Student: How can a small helical binder grip a surface of beta strands where greasy side chains lie among polar and charged ones? The target is single-stranded DNA-binding protein.

Target sequence: MARGLNKAIIIGSLGADPDMKYATSGTAICTLSVATNETWTDKQGQKQERTEWHRVKLFDKLAEIANEYLRKGALVYFEGKIRTDKYTDREGVERYATSILANEMQMLGGKREDSNADRRSEPPTNAGRQDRPARQHTQDPPDFPEDDIPF

Starting minibinder: GEEEMVAMVEEMFAMQPRLAELFLRGRRGDPEARREYRRAARAYNEFMARFSGEELEEAYRVYAERR

The predicted pose of the binder on its target:
Amino acid sequence: MARGLNKAIIIGSLGADPDMKYATSGTAICTLSVATNETWTDKQGQKQERTEWHRVKLFDKLAEIANEYLRKGALVYFEGKIRTDKYTDREGVERYATSILANEMQMLGGKREDSNADRRSEPPTNAGRQDRPARQHTQDPPDFPEDDIPF
Amino acid sequence: GEEEMVAMVEEMFAMQPRLAELFLRGRRGDPEARREYRRAARAYNEFMARFSGEELEEAYRVYAERR
Repeated sequence: MARGLNKAIIIGSLGADPDMKYATSGTAICTLSVATNETWTDKQGQKQERTEWHRVKLFDKLAEIANEYLRKGALVYFEGKIRTDKYTDREGVERYATSILANEMQMLGGKREDSNADRRSEPPTNAGRQDRPARQHTQDPPDFPEDDIPF
Repeated sequence: GEEEMVAMVEEMFAMQPRLAELFLRGRRGDPEARREYRRAARAYNEFMARFSGEELEEAYRVYAERR
């Protein structure tokens, strides 16, 4: 039972290619670095800019889709929840990582109907299940122990 | 050099707010926003196709340092 609302929505562009990894359970985890940029005029009348970098994590089927179709510069919509995890780095230091755990993704500007997935990666004849559509979102992201997420 | 990389990132970022707005309006059922979104997305794709991933990564780095 949720006792509050934890919802994050961002539209931003990838600063690096997707980083795909697998948890001990076998769950696919794709980590993306996503930029959002804003501008404003401050009280002194000067124009300001800020780029905020977001860590976005996708799981299972969404992770596979992101890893296959996204590249640096892709503009993507994400919807999910914010989570901060504590982990110990390779040097034994405790660190905190804040991520958006996305359960919905939709590619803007970076992919079209003529993407390789639509033209070249049609399911092989051995797939046999044409009634399974590619979904752009999944159920709520699972919690993972810090040891399974190599941040 | 560096001025071109900063300009590239600035232009990329400048295209994004309109794309985002059109996308969100289209999700809410505005068919005119959906049509305009498709045009804006095509222009964005054409702009981004001019650059390799390595060029973009370097441009992001330079942009962050110059801001």

Tutor: It must cover nonpolar surface while finding partners for the polar groups it takes out of water. Every structure and change in binding here is predicted, not measured. We compare each design with the best so far, the parent.

Student: Does F23H/R27E tend to improve or spoil binding?

Tutor: It is predicted to spoil it badly. In the parent's first helix, F23 rests against target Y77, Q106 and L108, while R27 hydrogen-bonds to target Y77 and pairs with E79 and E104. The variant has no reliable pose, plausibly because it loses greasy contact and sets an acid near acids.

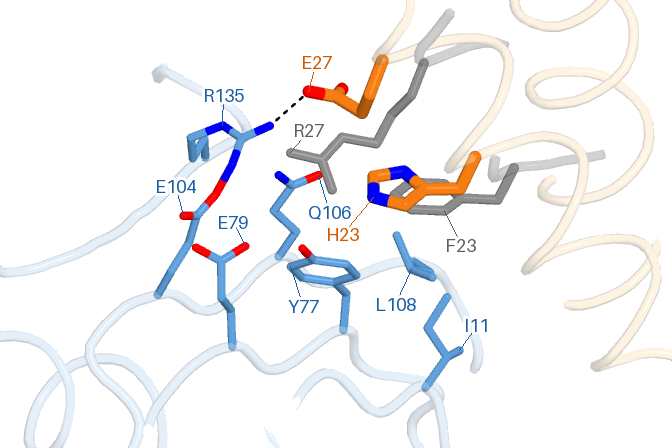
F23H/R27E near target Y77, E79, E104 and L108, with old side chains gray, new ones orange and target residues blue. Each close-up shows one of several predicted models, with close polar atoms joined by dashes; the text follows the consensus of the predictions, so the two can differ.

Student: Could Y37V/Y44M/G53A boost binding?

Tutor: No, predicted binding falls sharply, and placement becomes uncertain. On helix 2, Y37 covers target L108, and Y44 hydrogen-bonds to the target's G73 backbone, which methionine cannot mimic. Binder G53 only grazes the target, so the lost tyrosines are the likelier causes.

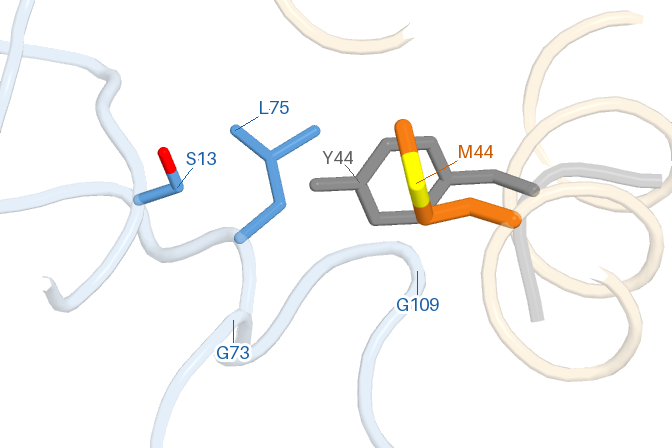
Y44M laid onto the parent's pose, near target G73, L75 and G109.

Student: Is Q16L/L56D a help, a hindrance or neither?

Tutor: A large predicted hindrance, with no dependable pose. Binder Q16 hydrogen-bonds to target S13, which leucine's side chain cannot do. Binder L56 leans on target K72, probably on its hydrocarbon stem, a poor match for aspartate. Either loss could matter.

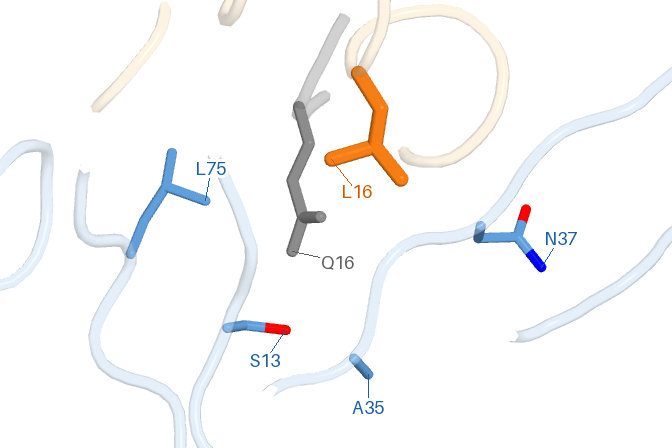
Q16L laid onto the parent's pose, near target S13 and L75.

Student: With A41Q/Y63W, does the binder become less sticky?

Tutor: No, it is modelled as stickier and becomes the parent. Where A41 has no stable contact, Q41 touches target L108 and hydrogen-bonds to its backbone. W63 trades tyrosine's hydrogen bonds with target N37 and E49 for packing against T51. The pose also shifts, and neither mutation earns sole credit.

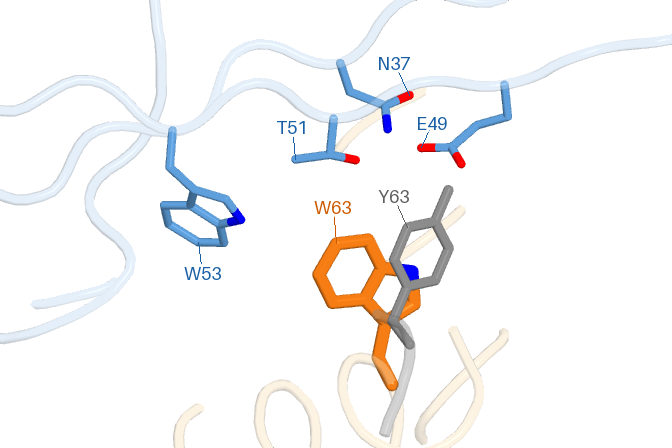
Y63W near target N37, E49 and T51.

Student: What does A20P/L24A/Y37H do to binding?

Tutor: It greatly weakens predicted binding, leaving no trustworthy pose. Binder A20 and L24 cover target I11, and Y37 contacts target L108. Proline may distort helix 1, while alanine and histidine offer less greasy surface.

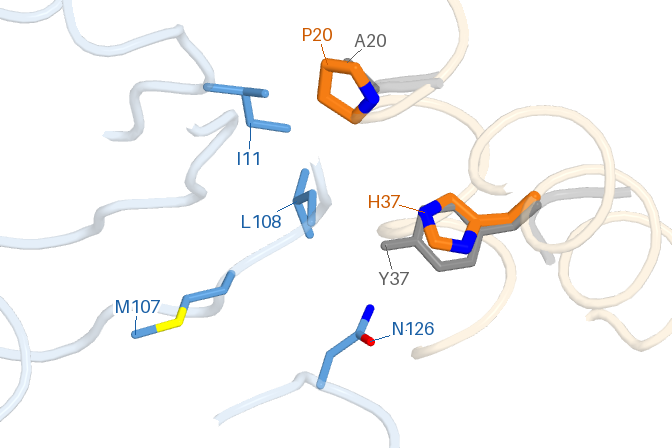
Y37H and A20P laid onto the parent's pose, near target I11 and L108.

Student: Would R27H/E57W improve binding or spoil it?

Tutor: Spoil it severely, by prediction. The parent's R27 pairs with target E79 and E104, and its E57 with target K72. Both replacements probably forfeit those salt bridges, though the variant cannot be placed with confidence.

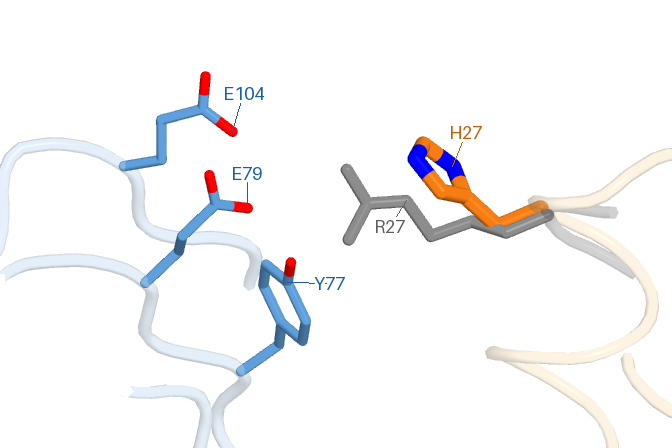
R27H near target Y77, E79 and E104.

Student: Could Y37L tighten binding?

Tutor: Yes, it is expected to, and it carries forward. Tyrosine touches target L108 and hydrogen-bonds to its backbone, whereas leucine makes no lasting contact. The binder settles differently, but the contacts don't explain the gain.

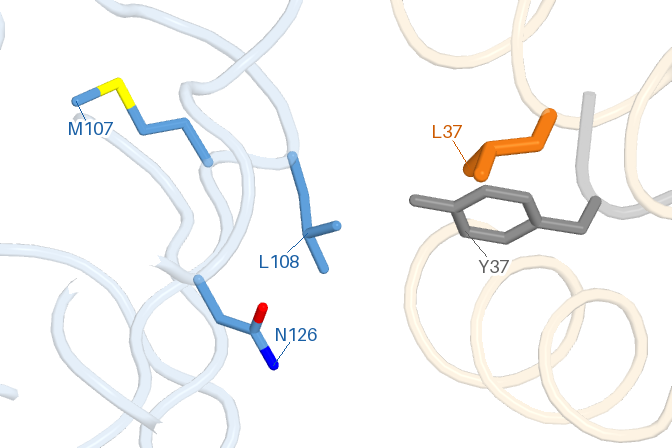
Y37L near target M107 and L108.

Student: What is your verdict on Q16H/G53S/W63Y?

Tutor: A major hindrance in the model. H16 still touches target L75 but loses the hydrogen bond to S13. S53 only brushes the target, and Y63 hydrogen-bonds to target E49 and T51. Those new bonds may not repay the loss of glutamine's bond and tryptophan's packing.

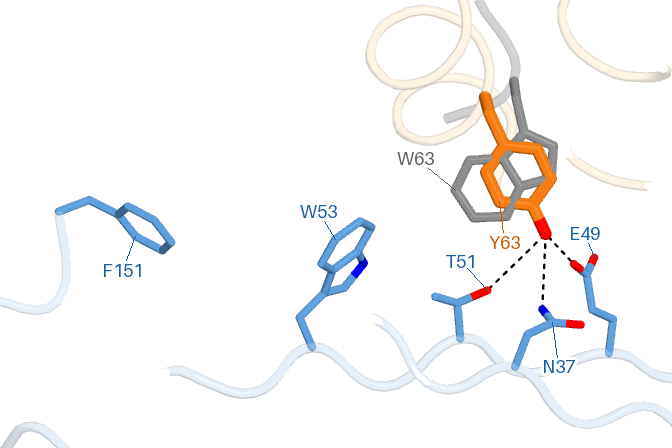
W63Y near target E49 and T51.

Student: Does Q16E make the binder less sticky?

Tutor: Yes, much less in the prediction, with no settled pose. Glutamate keeps glutamine's shape but brings a charge beside target S13 and greasy L75. Burying that charge may be costly in this parent.

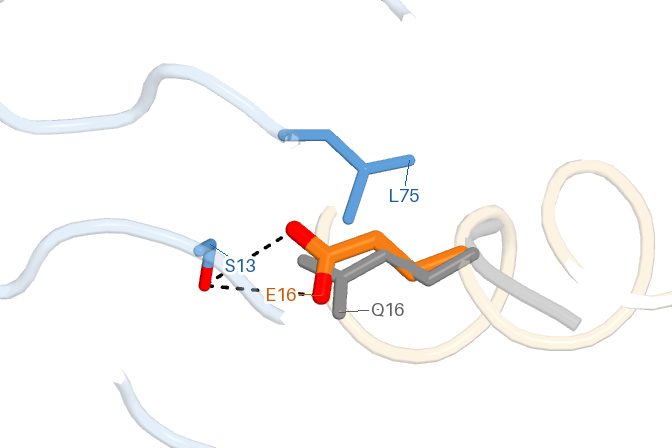
Q16E near target S13 and L75.

Student: What does Q16E/R34Q do?

Tutor: It weakens predicted binding greatly, again without a reliable pose. Binder R34 has no regular partner on the target here, and removing its charge does not rescue E16.

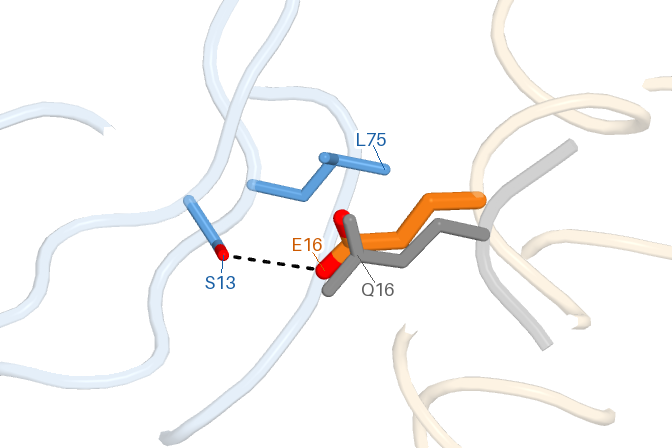
Q16E beside target S13 and L75.

Student: Does A20K/Q41T/L56I tend to improve or spoil binding?

Tutor: It is computed to spoil it badly. Yet K20 still touches target I11, T41 still bonds to the target's L108 backbone, and I56 still meets target K72. The contacts leave this unexplained, although lysine beside greasy I11 is a suspect.

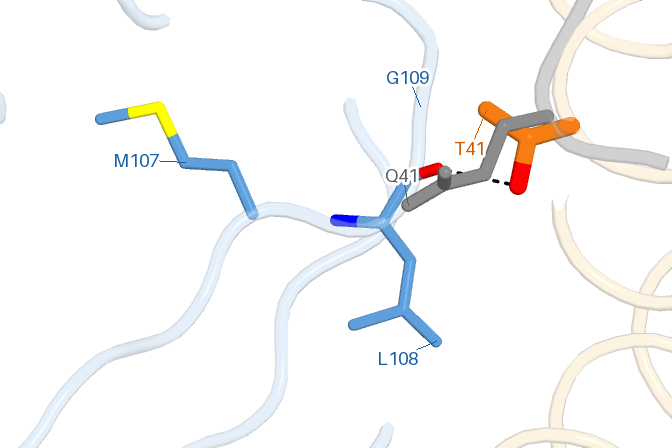
Q41T near target M107, L108 and G109.

Student: Could P17R boost binding?

Tutor: No, predicted binding drops. Unlike proline, R17 reaches the target, hydrogen-bonding to N37 and touching T39. But the binder shifts, and its F13, Y44 and M48 lose contact with target A35, L75 and G110, respectively. Those losses may outweigh the new bond.

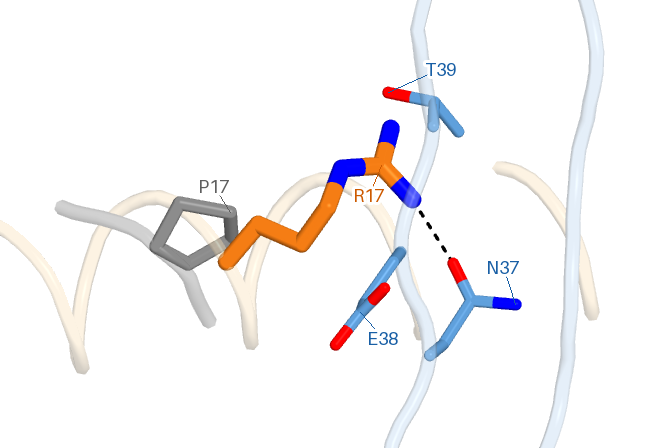
P17R near target N37, E38 and T39.

Student: Is E10R/P17R/L37F a help or a hindrance?

Tutor: A predicted help, and the new parent. F37 reaches target L108, I149 and F151, where leucine holds nothing steadily. R17 bonds to target N37, and R10, like E10, lacks a stable contact. The pose moves, breaking binder R27's salt bridge to target E104. Since P17R alone hurts, its companions apparently make the difference, perhaps through phenylalanine's nonpolar packing.

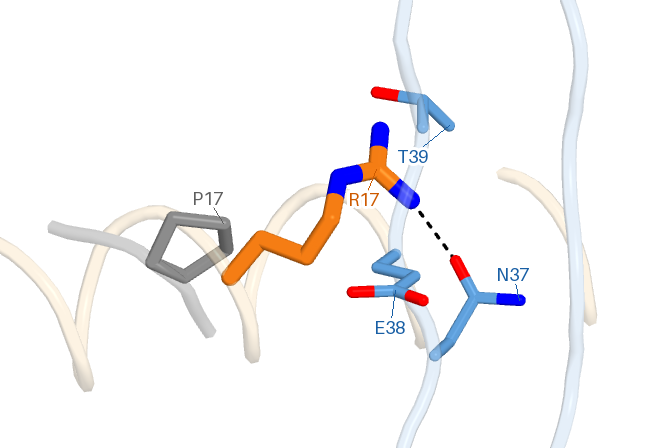
P17R beside target N37, E38 and T39.

Student: Is the Y44E/F51L/Y60H variant less sticky?

Tutor: Yes, far less, as modelled. E44 bonds to the target backbone at G110 instead of G73 and loses tyrosine's packing over G109 and G110. L51 drops a backbone bond to target R112. H60 touches only target K72, abandoning S13, L14, G15 and W53. Broad rings probably suit these glycine-bearing surfaces better.

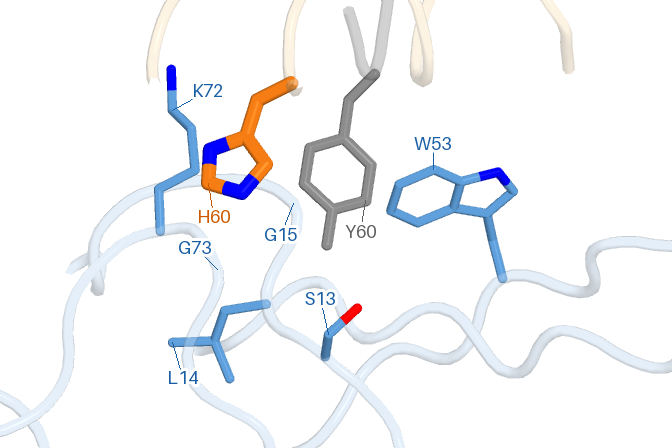
Y60H near target S13, L14, G15, W53 and K72.

Student: What does L56F/E57M do to binding?

Tutor: It weakens predicted binding sharply. Both helix 3 replacements still touch target K72, and F56 adds target G73, but methionine cannot keep the salt bridge to K72. Binder W63 also loses a hydrogen bond to target T51. Extra greasy contact seems a poor exchange.

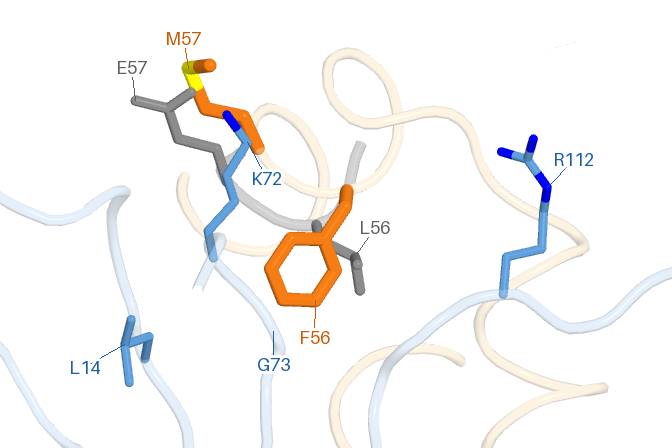
L56F/E57M near target K72 and G73.

Student: Does F51I/E57D improve or spoil binding?

Tutor: It improves predicted binding and carries forward. The shorter D57 keeps the salt bridge to target K72 without glutamate's packing, suggesting that charge is what matters there. I51, in a binder loop, loses the backbone bond to target R112. These contacts don't reveal why the pair helps.

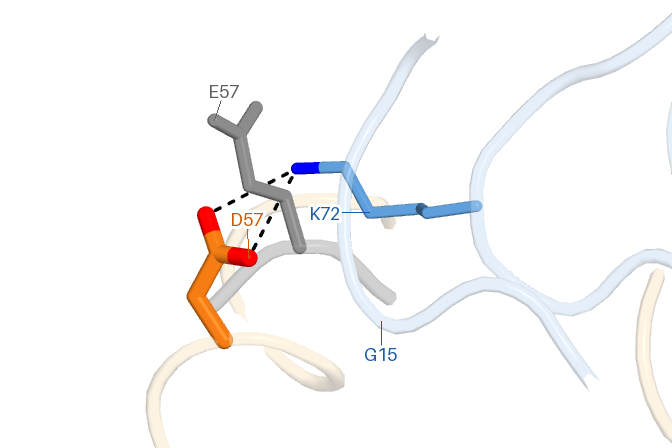
E57D near target G15 and K72.

Student: Could G1S/Q16E/E21D boost binding?

Tutor: No, predicted binding stays about level, so the parent stands. Binder positions 1 and 21 make no consistent contact before or after. E16, like glutamine, now bonds to target S13 and touches L75. Its earlier cost therefore seems to depend on the surrounding binder sequence.

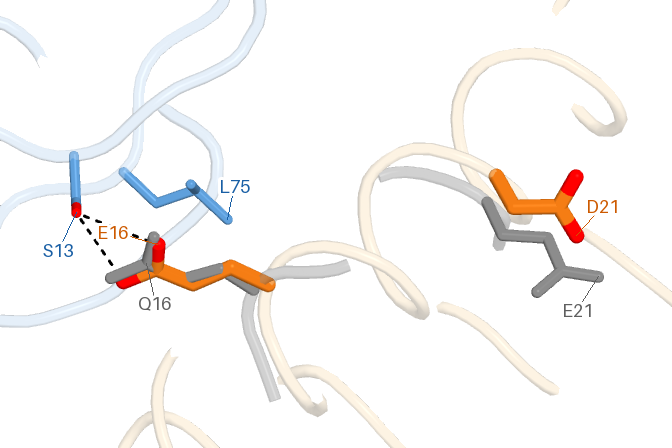
Q16E and E21D, with target S13 and L75.

Student: Which design comes out best overall?

Tutor: The one carrying E10R/P17R/Y37F/A41Q/F51I/E57D/Y63W, predicted to bind far better than the start, with a confidently modelled interface.

Its sequence: GEEEMVAMVREMFAMQRRLAELFLRGRRGDPEARREFRRAQRAYNEFMARISGEELDEAYRVWAERR

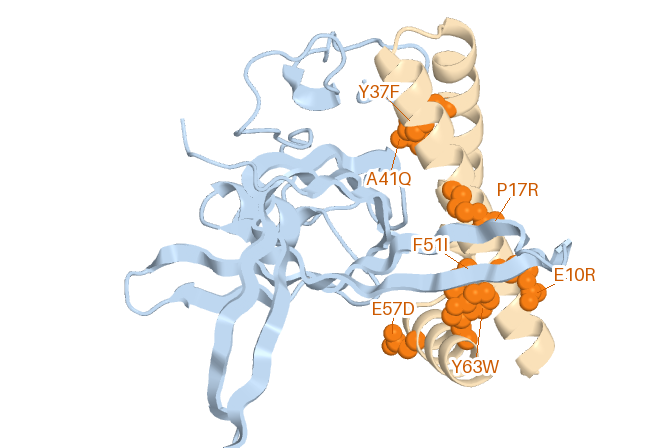
The final complex, with the target pale blue, the binder pale orange and side chains that differ from the start as orange spheres.

Student: So what does this target want from a binder?

Tutor: The predictions favor nonpolar side chains over its greasy patches. Binder F23 and F37 share target L108 and F151, and F13 covers target A35. Binder L19 meets target L75, while small A20 and L24 meet target I11. Broad rings suit binder positions 44, 60 and 63, lying against target G109, W53 and E49, respectively.

They also favor well-placed polar partners: binder Q16 for target S13, R27 for target Y77, Q41 and Y44 for the target backbone at L108 and G73, and an acid at binder position 57, beside L56, for target K72.

They disfavor designs that remove that acid or R27, replace the rings at binder positions 23, 44 and 60 with smaller or more polar groups, or put proline or lysine at 20, though these warnings all come from combined mutations. Glutamate at 16 is risky, tolerated in only one setting. Even an added hydrogen bond, like that of binder R17, can lower predicted binding when packing is lost elsewhere.